# Side-chain replacements in a minibinder against an Absicoccus phage protein

The target was a phage protein from Absicoccus.

Target sequence: MNTMQLEINGKEYTFKASIAFMRDLNKKVKEKANDRDVDVGMIYSLAGVIDRDIEALIDVLYAMNINFTPRIKKETLESYIEDCEDIDGLFDEVTDFLSKANVSKAKMKQLMDAIKKNQKGTK

Starting minibinder: NFSEEQEKEIELYIELAEEALEELLGEVSSDDKEKIKQLEEIYDRFKDKVEKNGSAFRHYLIFMVIATDVANQ

Co-folded model of the target and the binder:
Amino acid sequence: MNTMQLEINGKEYTFKASIAFMRDLNKKVKEKANDRDVDVGMIYSLAGVIDRDIEALIDVLYAMNINFTPRIKKETLESYIEDCEDIDGLFDEVTDFLSKANVSKAKMKQLMDAIKKNQKGTK
Amino acid sequence: NFSEEQEKEIELYIELAEEALEELLGEVSSDDKEKIKQLEEIYDRFKDKVEKNGSAFRHYLIFMVIATDVANQ
């Protein structure tokens, strides 16, 4: 089992890049395109985490906790992130976890590969 | 209502995406009209989102992944 844990307000919460996580993220993006956009929501959130977007970080962590007890309240997660002493470290931890998880690692690799092409173009 | 820095970022990533689109189209058979149309629509959607919302870097990454997947189908 490949999970990560965070202690928030004295409680330990469990997170997993599960199929429920993927399904939840894919429901958040409403496209007017055909049904072939099923995976678009997850890639939007993953790209957001890479880009240090706070809303993406919240969405990812919230979705990763879906099937675990205790279930975190969204407001509690938001407050934790607002007050986080090392927000860059949290982004790095989540990015590293997503890069190793079966559900997300292929898309994370594709996004990282796109970064390499961007570095060649922005140099 | 974009800052000067945001406008430069938008221009940069649109140029990079145009270059990438040209490369991907060059790898696709000229007879595969449906794939060519899909790639152009993916680029147009990317450009509209960036010009409307900013956040060019993350939208560029999303564009690269989706366009590359379509080109390799």
């Amino acid at each position: 089992m490949n999970t990560m844990q965070l202690e928030i307000n004295g409680k330990e919460y469990t997170f997993k890049a599960s199929i429920a996580f993927m399904r939840d993220l894919n429901k958040k993006v409403k496209e007017k395109a055909n049904d072939r956009d099923v995976d678009v929501g997850m890639i939007y959130s993953l790209a957001g985490v890479i880009d240090r977007d706070i809303e993406a970080l919240i969405d990812v962590l919230y979705a990763m906790n879906i099937n675990f007890t205790p279930r975190i309240k969204k407001e509690t997660l938001e407050s934790y992130i607002e007050d986080c002493e090392d927000i860059d470290g949290l982004f790095d931890e989540v990015t590293d976890f997503l890069s190793k998880a079966n559900v997300s690692k292929a898309k994370m690799k594709q996004l990282m590969d796109a970064i390499k092409k961007n570095q060649k173009g922005t140099k | 209502n974009f800052s000067e820095e945001q406008e430069k970022e938008i221009e940069l990533y649109i140029e990079l995406a145009e270059e990438a689109l040209e490369e991907l189209l060059g790898e696709v058979s000229s007879d595969d009209k449906e794939k060519i149309k899909q790639l152009e629509e993916i680029y147009d959607r990317f450009k509209d989102k960036v010009e409307k919302n900013g956040s060019a870097f993350r939208h560029y990454l999303i564009f690269m992944v989706i366009a590359t997947d379509v080109a390799n189908q």

All structures and binding outcomes described here were predicted by computation, and none was measured.

## Variant 1: E23D and R45E

In the starting binder, Glu23 grazed target Lys117 and Arg45 grazed target Glu31. Replacing both was predicted to make binding much worse. Asp23 had no lasting partner, Glu45 only brushed target Asn34, and binder Tyr60 left target Asn118. An acid near target Glu31 may have been unwelcome, though neither replacement was tested alone.

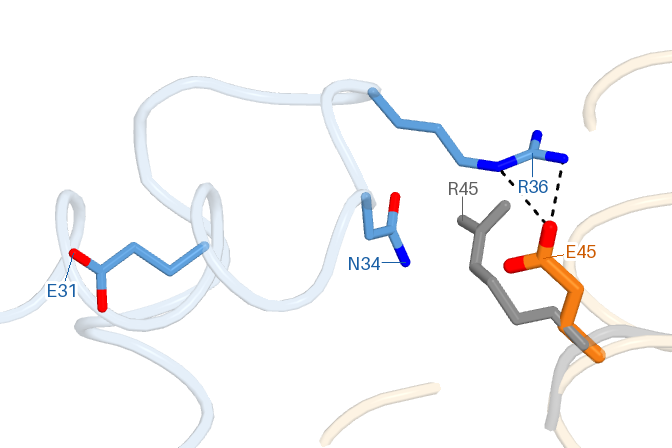
R45E near target Glu31, Asn34 and Arg36, with the old side chain gray, the new one orange and target residues blue. Throughout, dashed lines are the polar contacts of just the one model drawn; the description keeps to bonds found in a majority of the models.

## Variant 2: E23L and D69N

Binder Glu23 was replaced again, along with Asp69, which formed a salt bridge with target Lys107 and a hydrogen bond to target Gln110. The pair was expected to hurt relative to the start. Leu23 made no stable contact, and neutral Asn69 kept only the hydrogen bond, suggesting that the lost charge mattered.

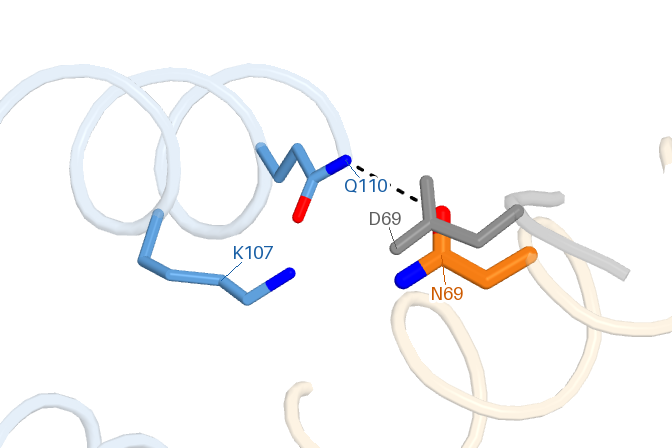
D69N beside target Lys107 and Gln110.

## Variant 3: Q38E and D69E

Binder Gln38 had no regular partner, while Asp69 held target Lys107 and Gln110. This variant was predicted to bind far worse than the start. Yet Glu69 kept both interactions and Glu38 merely skimmed target Arg36, so the contacts did not explain the loss.

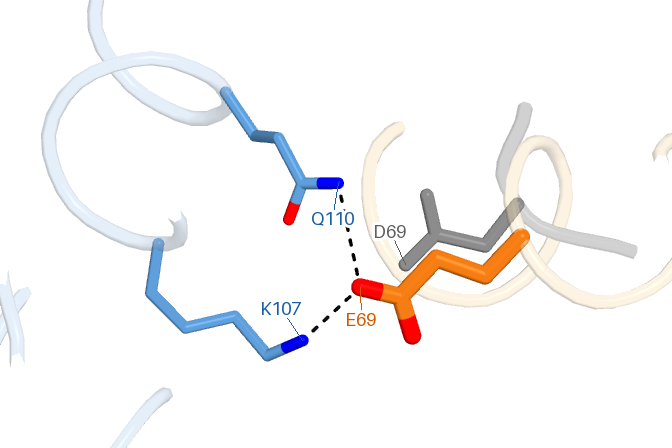
D69E with target Lys107 and Gln110.

## Variant 4: L12A and V65I

Binder Leu12 made no consistent contact, but Val65, on helix 3, rested against target Gln110 and Leu111. Predicted binding fell far below that of the start. The binder could not be placed reliably, so its new contacts were unknown. Possibly the site around Val65 had no room for an extra carbon.

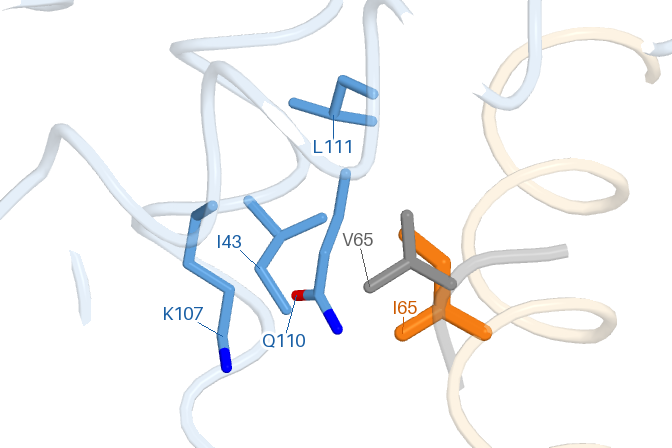
V65I among target Ile43, Lys107, Gln110 and Leu111.

## Variant 5: L16A, I36L, S55K and R58Q

Binder Leu16 brushed target Asn118 and Thr122, while Ile36 and Ser55 lacked partners. Binder Arg58 lay against target Ala47 and formed salt bridges with Asp51 and Asp53. Together the replacements were expected to help, and this became the best design so far.

Lys55 now paired with target Asp53 from a loop. Gln58 hydrogen-bonded to both aspartates and fitted against target Ala47 and Gly48. Ala16 still grazed target Asn118, and Leu36 stayed out of contact. Sharing the acidic patch between a lysine and an amide plausibly helped, although no replacement was isolated.

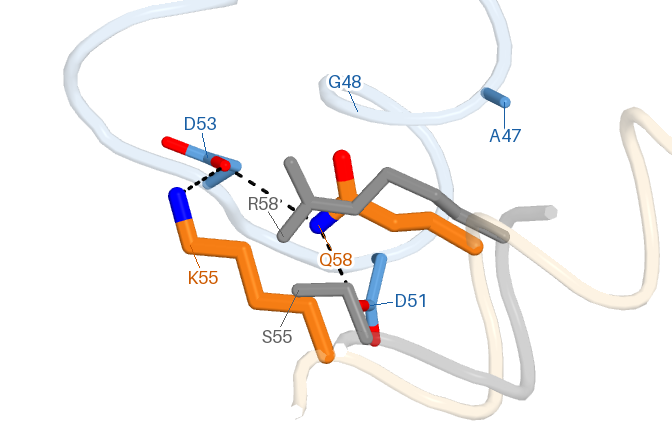
R58Q and S55K facing target Ala47, Gly48, Asp51 and Asp53.

## Variant 6: L12V, F57L and I62R

In variant 5, binder Leu12 leaned on target Lys120, Phe57 on target Asp51 and Ile115, and Ile62 on target Ile43, Tyr44 and Ala47. The new combination was predicted to bind much worse. Val12 lost contact, Leu57 lost Ile115, and Arg62 kept only Tyr44, adding a hydrogen bond to its backbone. Thinner hydrophobic packing and a charge on a nonpolar patch were likely costs.

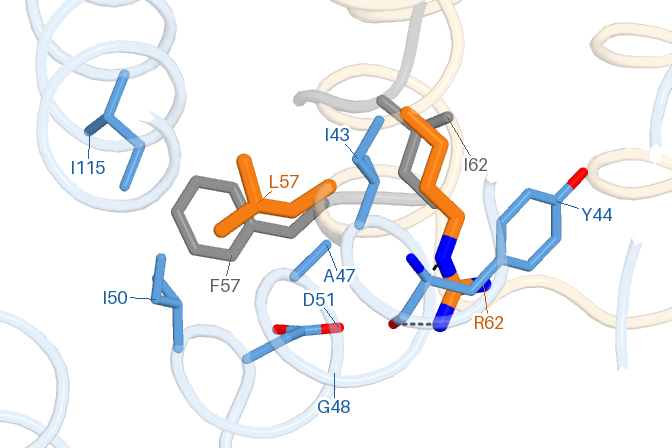
I62R and F57L near target Ile43, Tyr44, Ala47, Asp51 and Ile115.

## Variant 7: R45Y and V65R

Binder Arg45 lightly touched target Lys32, and Val65 sat against target Gln110 and Leu111. Compared with variant 5, these replacements were expected to hurt badly. No dependable complex emerged. A long, charged arginine may have suited the small valine site poorly, especially near target Lys107.

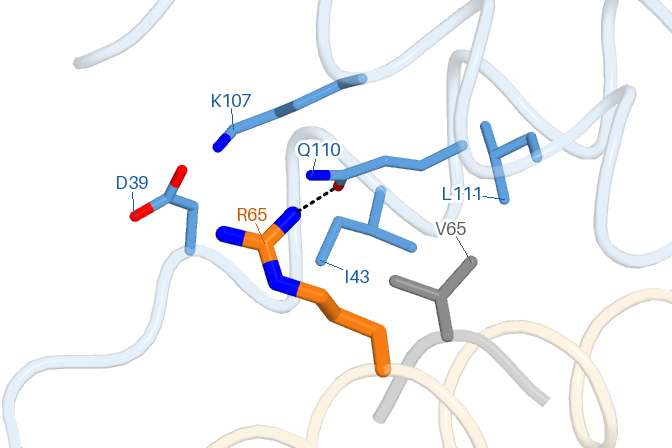
V65R with target Ile43, Lys107, Gln110 and Leu111.

## Variant 8: E23Y and R45F

In the best design so far, binder Glu23 formed a salt bridge with target Lys117, and Arg45 skimmed target Lys32. Much worse binding was predicted with aromatic rings at both positions. Phe45 settled against Lys32, but Tyr23 found no partner, and binder Lys49 lost its hydrogen bond to target Tyr44. The added packing apparently could not repay the polar losses.

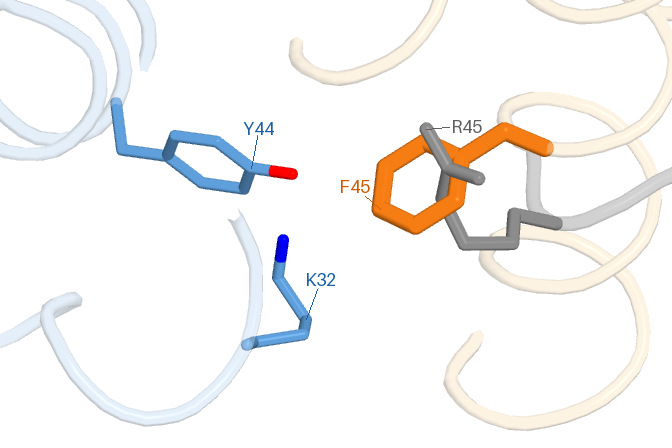
R45F beside target Lys32 and Tyr44.

## Variant 9: A16S and K55F

Binder Ala16 just reached target Asn118, while Lys55 paired with target Asp53. This variant was predicted to bind far worse than variant 5. Ser16 gained a hydrogen bond to Asn118, which binder Tyr13 also contacted, but Phe55 engaged nothing. The missing salt bridge was the likeliest cause.

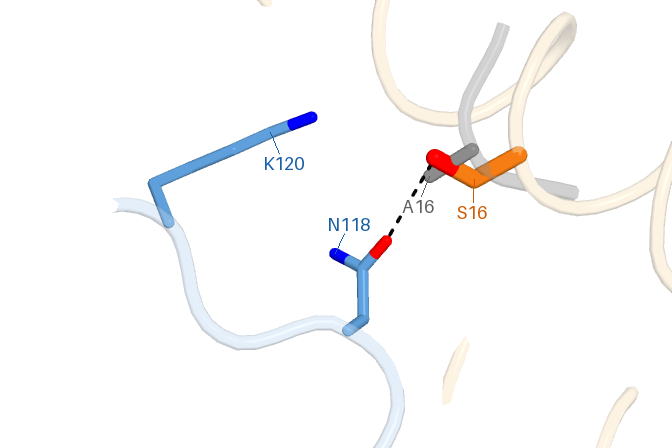
A16S near target Asn118 and Lys120.

## Variant 10: L12Y, E23V, Q38L and K55S

Binder Leu12 rested on target Lys120 and Gln38 brushed target Asp35, while Glu23 and Lys55 bridged to target Lys117 and Asp53, respectively. The set was expected to hurt relative to variant 5. Tyr12 kept Lys120 and hydrogen-bonded to the backbone of target Asn118, but the other new residues had no stable partners, and binder Gln58 left target Gly48. Losing both salt bridges probably outweighed the gain.

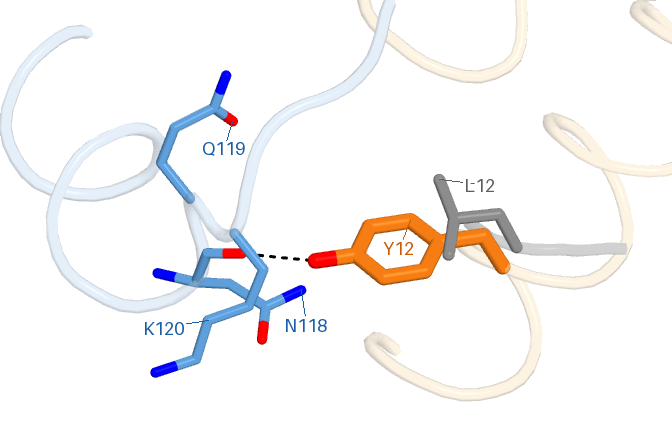
L12Y alongside target Asn118, Gln119 and Lys120.

## Variant 11: E23Y, R45Y and Q58K

Binder Glu23 paired with target Lys117, Arg45 grazed target Lys32, and Gln58 hydrogen-bonded to target Asp51 and Asp53. The prediction was for much worse binding than variant 5. The binder's placement was too uncertain to read contacts from. Lysine might seem suited to the aspartates, but its effect could not be separated from that of the tyrosines.

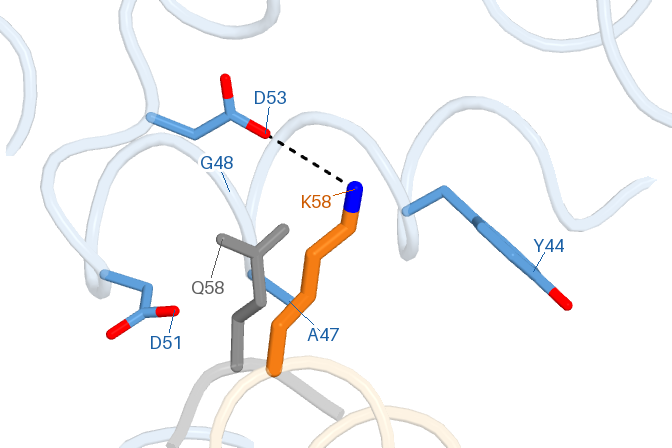
Q58K near target Ala47, Gly48, Asp51 and Asp53.

## Variant 12: Y60S, I62M and V65S

On binder helix 3, Tyr60 touched target Asn118, Ile62 covered target Ile43, Tyr44 and Ala47, and Val65 met target Gln110 and Leu111. Replacing all three in variant 5 was expected to hurt greatly. No trustworthy arrangement was found, perhaps because small, polar serines stripped away too much packing surface.

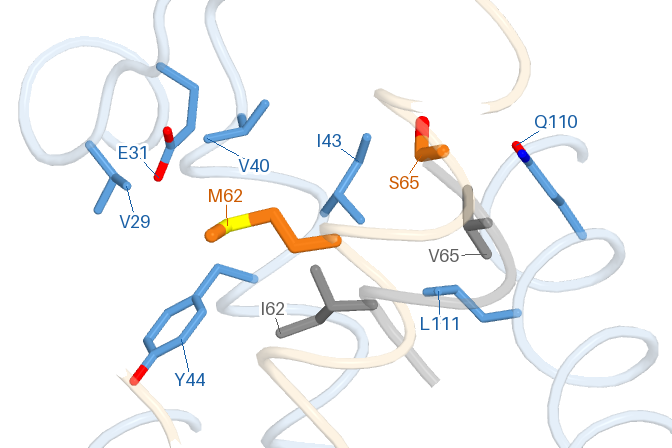
I62M and V65S among target Ile43, Tyr44, Gln110 and Leu111.

## Variant 13: K49R and F57W

Binder Lys49 hydrogen-bonded to target Tyr44, and Phe57 lay against target Asp51 and Ile115. The result was predicted to bind far worse than variant 5, with no reliable geometry. Both replacements kept their chemical class but added bulk, so crowding was one possible explanation.

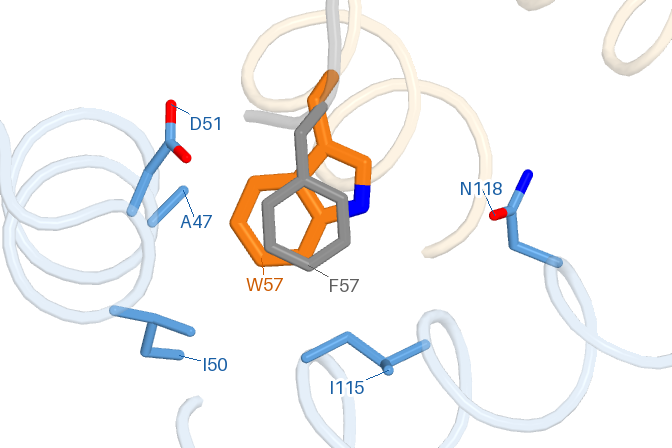
F57W with target Ala47, Ile50, Asp51 and Ile115.

## Variant 14: L12F, Q58E, L61I and I62M

Binder Leu12 touched target Lys120, and Gln58 bonded to target Asp51 and Asp53. Binder Leu61 sat on target Ala114 and Ile115, and Ile62 on target Ile43, Tyr44 and Ala47. Against variant 5, these replacements were expected to hurt severely.

The binder shifted, bringing Phe12 onto target Asn118, Ile61 onto target Ile43 and Leu111, and Met62 onto target Val40 and Tyr44. Glu58 lay close to both aspartates, and binder Glu9 approached Asp51. Charge repulsion and disturbed packing probably both contributed.

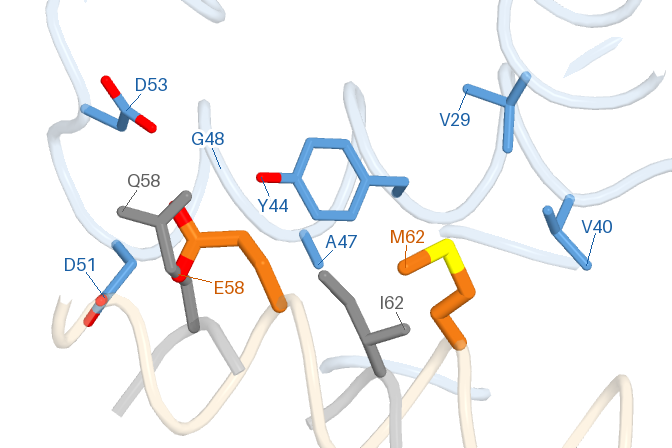
Q58E and I62M near target Val40, Tyr44, Asp51 and Asp53.

## Variant 15: L12E, I42Y and Q58N

Binder Leu12 contacted target Lys120, Ile42 had no partner, and Gln58 bonded to target Asp51 and Asp53. Binding was predicted to be much worse than for variant 5. In a shifted complex, Tyr42 hydrogen-bonded to target Asp37, Glu12 had no lasting contact, and Asn58 only brushed target Ala47, Gly48 and Asp51. Asparagine may have been too short to keep glutamine's hydrogen bonds.

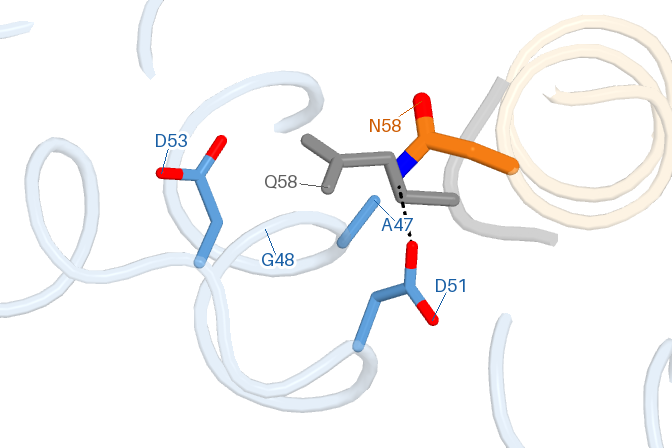
Q58N facing target Ala47, Gly48, Asp51 and Asp53.

## Variant 16: Q38V, I42Y and I66L

Binder Gln38 skimmed target Asp35, while Ile42 and Ile66 had no consistent contacts. This variant was predicted to bind better than variant 5 and became the best design so far. Val38 rested on target Asn34, Tyr42 on target Ala33, and Leu66 on target Val40, so broader packing was the likely benefit. I42Y had also appeared in variant 15, and therefore did not guarantee a gain.

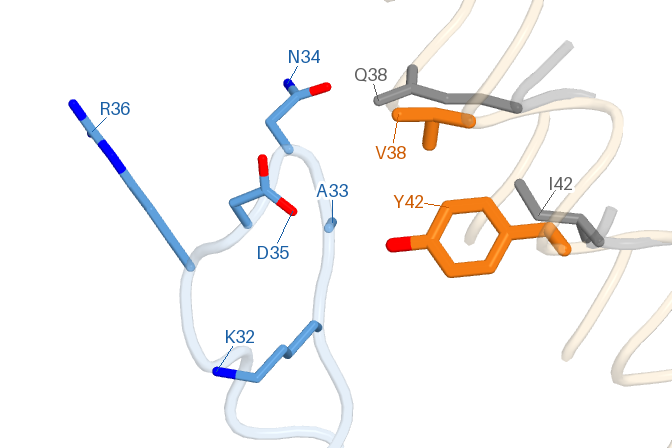
Q38V and I42Y beside target Ala33, Asn34 and Asp35.

## Variant 17: E41Q and R45S

In variant 16, binder Glu41 lacked a partner and Arg45 formed a salt bridge with target Glu31. The two replacements were expected to help, and both were carried forward. Gln41 hydrogen-bonded to the backbone of target Asn34, and Ser45 to Glu31. Binder Tyr42 also met Glu31, although Lys49 lost its hydrogen bond to target Tyr44. Neutral polar groups may have fitted this strand and loop more closely.

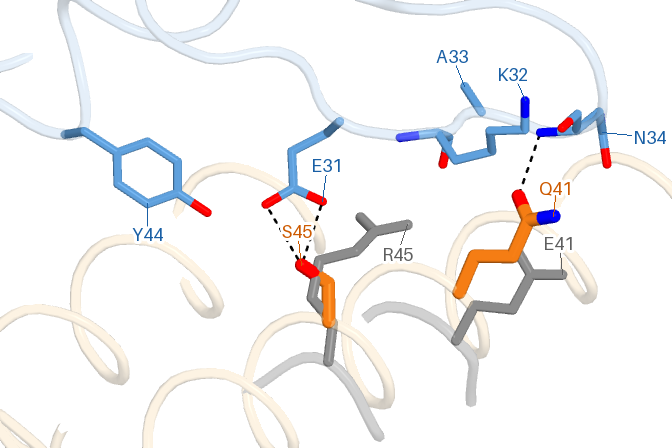
R45S and E41Q with target Glu31, Ala33, Asn34 and Tyr44.

## Variant 18: K37Y and L61W

Binder Lys37 lay against target Asn34, and Leu61 against target Ala114 and Ile115. Worse binding was predicted than for variant 17. Tyr37 only grazed Asn34, while Trp61 kept leucine's partners and reached target Asn118. The binder moved, breaking the hydrogen bond from its Gln58 to target Asp51 and bringing its Glu9 near that acid. The large indole may have displaced the helix.

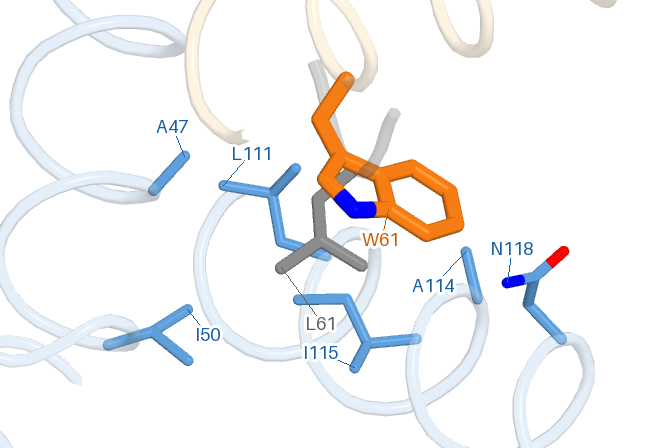
L61W among target Leu111, Ala114, Ile115 and Asn118.

## The final design and what this target wants

Variant 17 was the best overall, carrying L16A, I36L, Q38V, E41Q, I42Y, R45S, S55K, R58Q and I66L. It was predicted to bind far better than the start, with a confidently modelled interface.

Final sequence: NFSEEQEKEIELYIEAAEEALEELLGEVSSDDKEKLKVLEQYYDSFKDKVEKNGKAFQHYLIFMVLATDVANQ

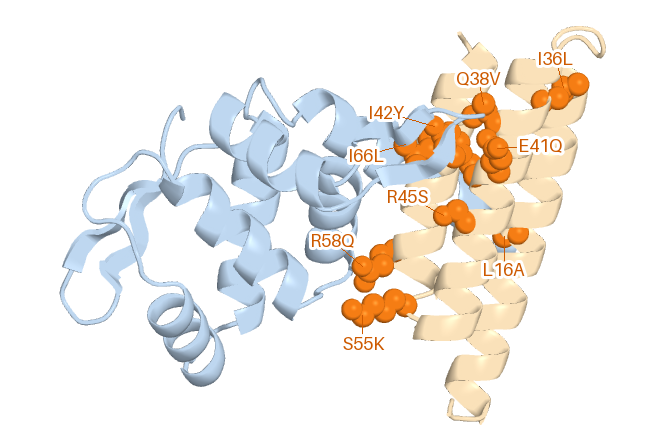
The whole final complex, with the target pale blue, the binder pale orange and side chains that differ from the start as orange spheres.

The predictions favored a closely fitted hydrophobic face on binder helix 3: Phe57 and Leu61 against target Ile115, Ile62 against target Ile43, Tyr44 and Ala47, and Val65 against target Leu111. Every variant that altered these positions was predicted to bind worse, though always with other replacements present.

Around that face, they favored complementary polar groups: binder Lys55 and Gln58 at the acidic patch of target Asp51 and Asp53, and binder Glu23 and Asp69 opposite target Lys117 and Lys107. On binder helix 2, they favored packing from Val38 and Tyr42, with hydrogen bonds from Gln41 and Ser45, along target Glu31 to Asn34.

They disfavored combinations that put charge or extra bulk in the hydrophobic face, shortened Gln58 or made it acidic, or gave up the salt bridges of binder positions 23, 55 and 69.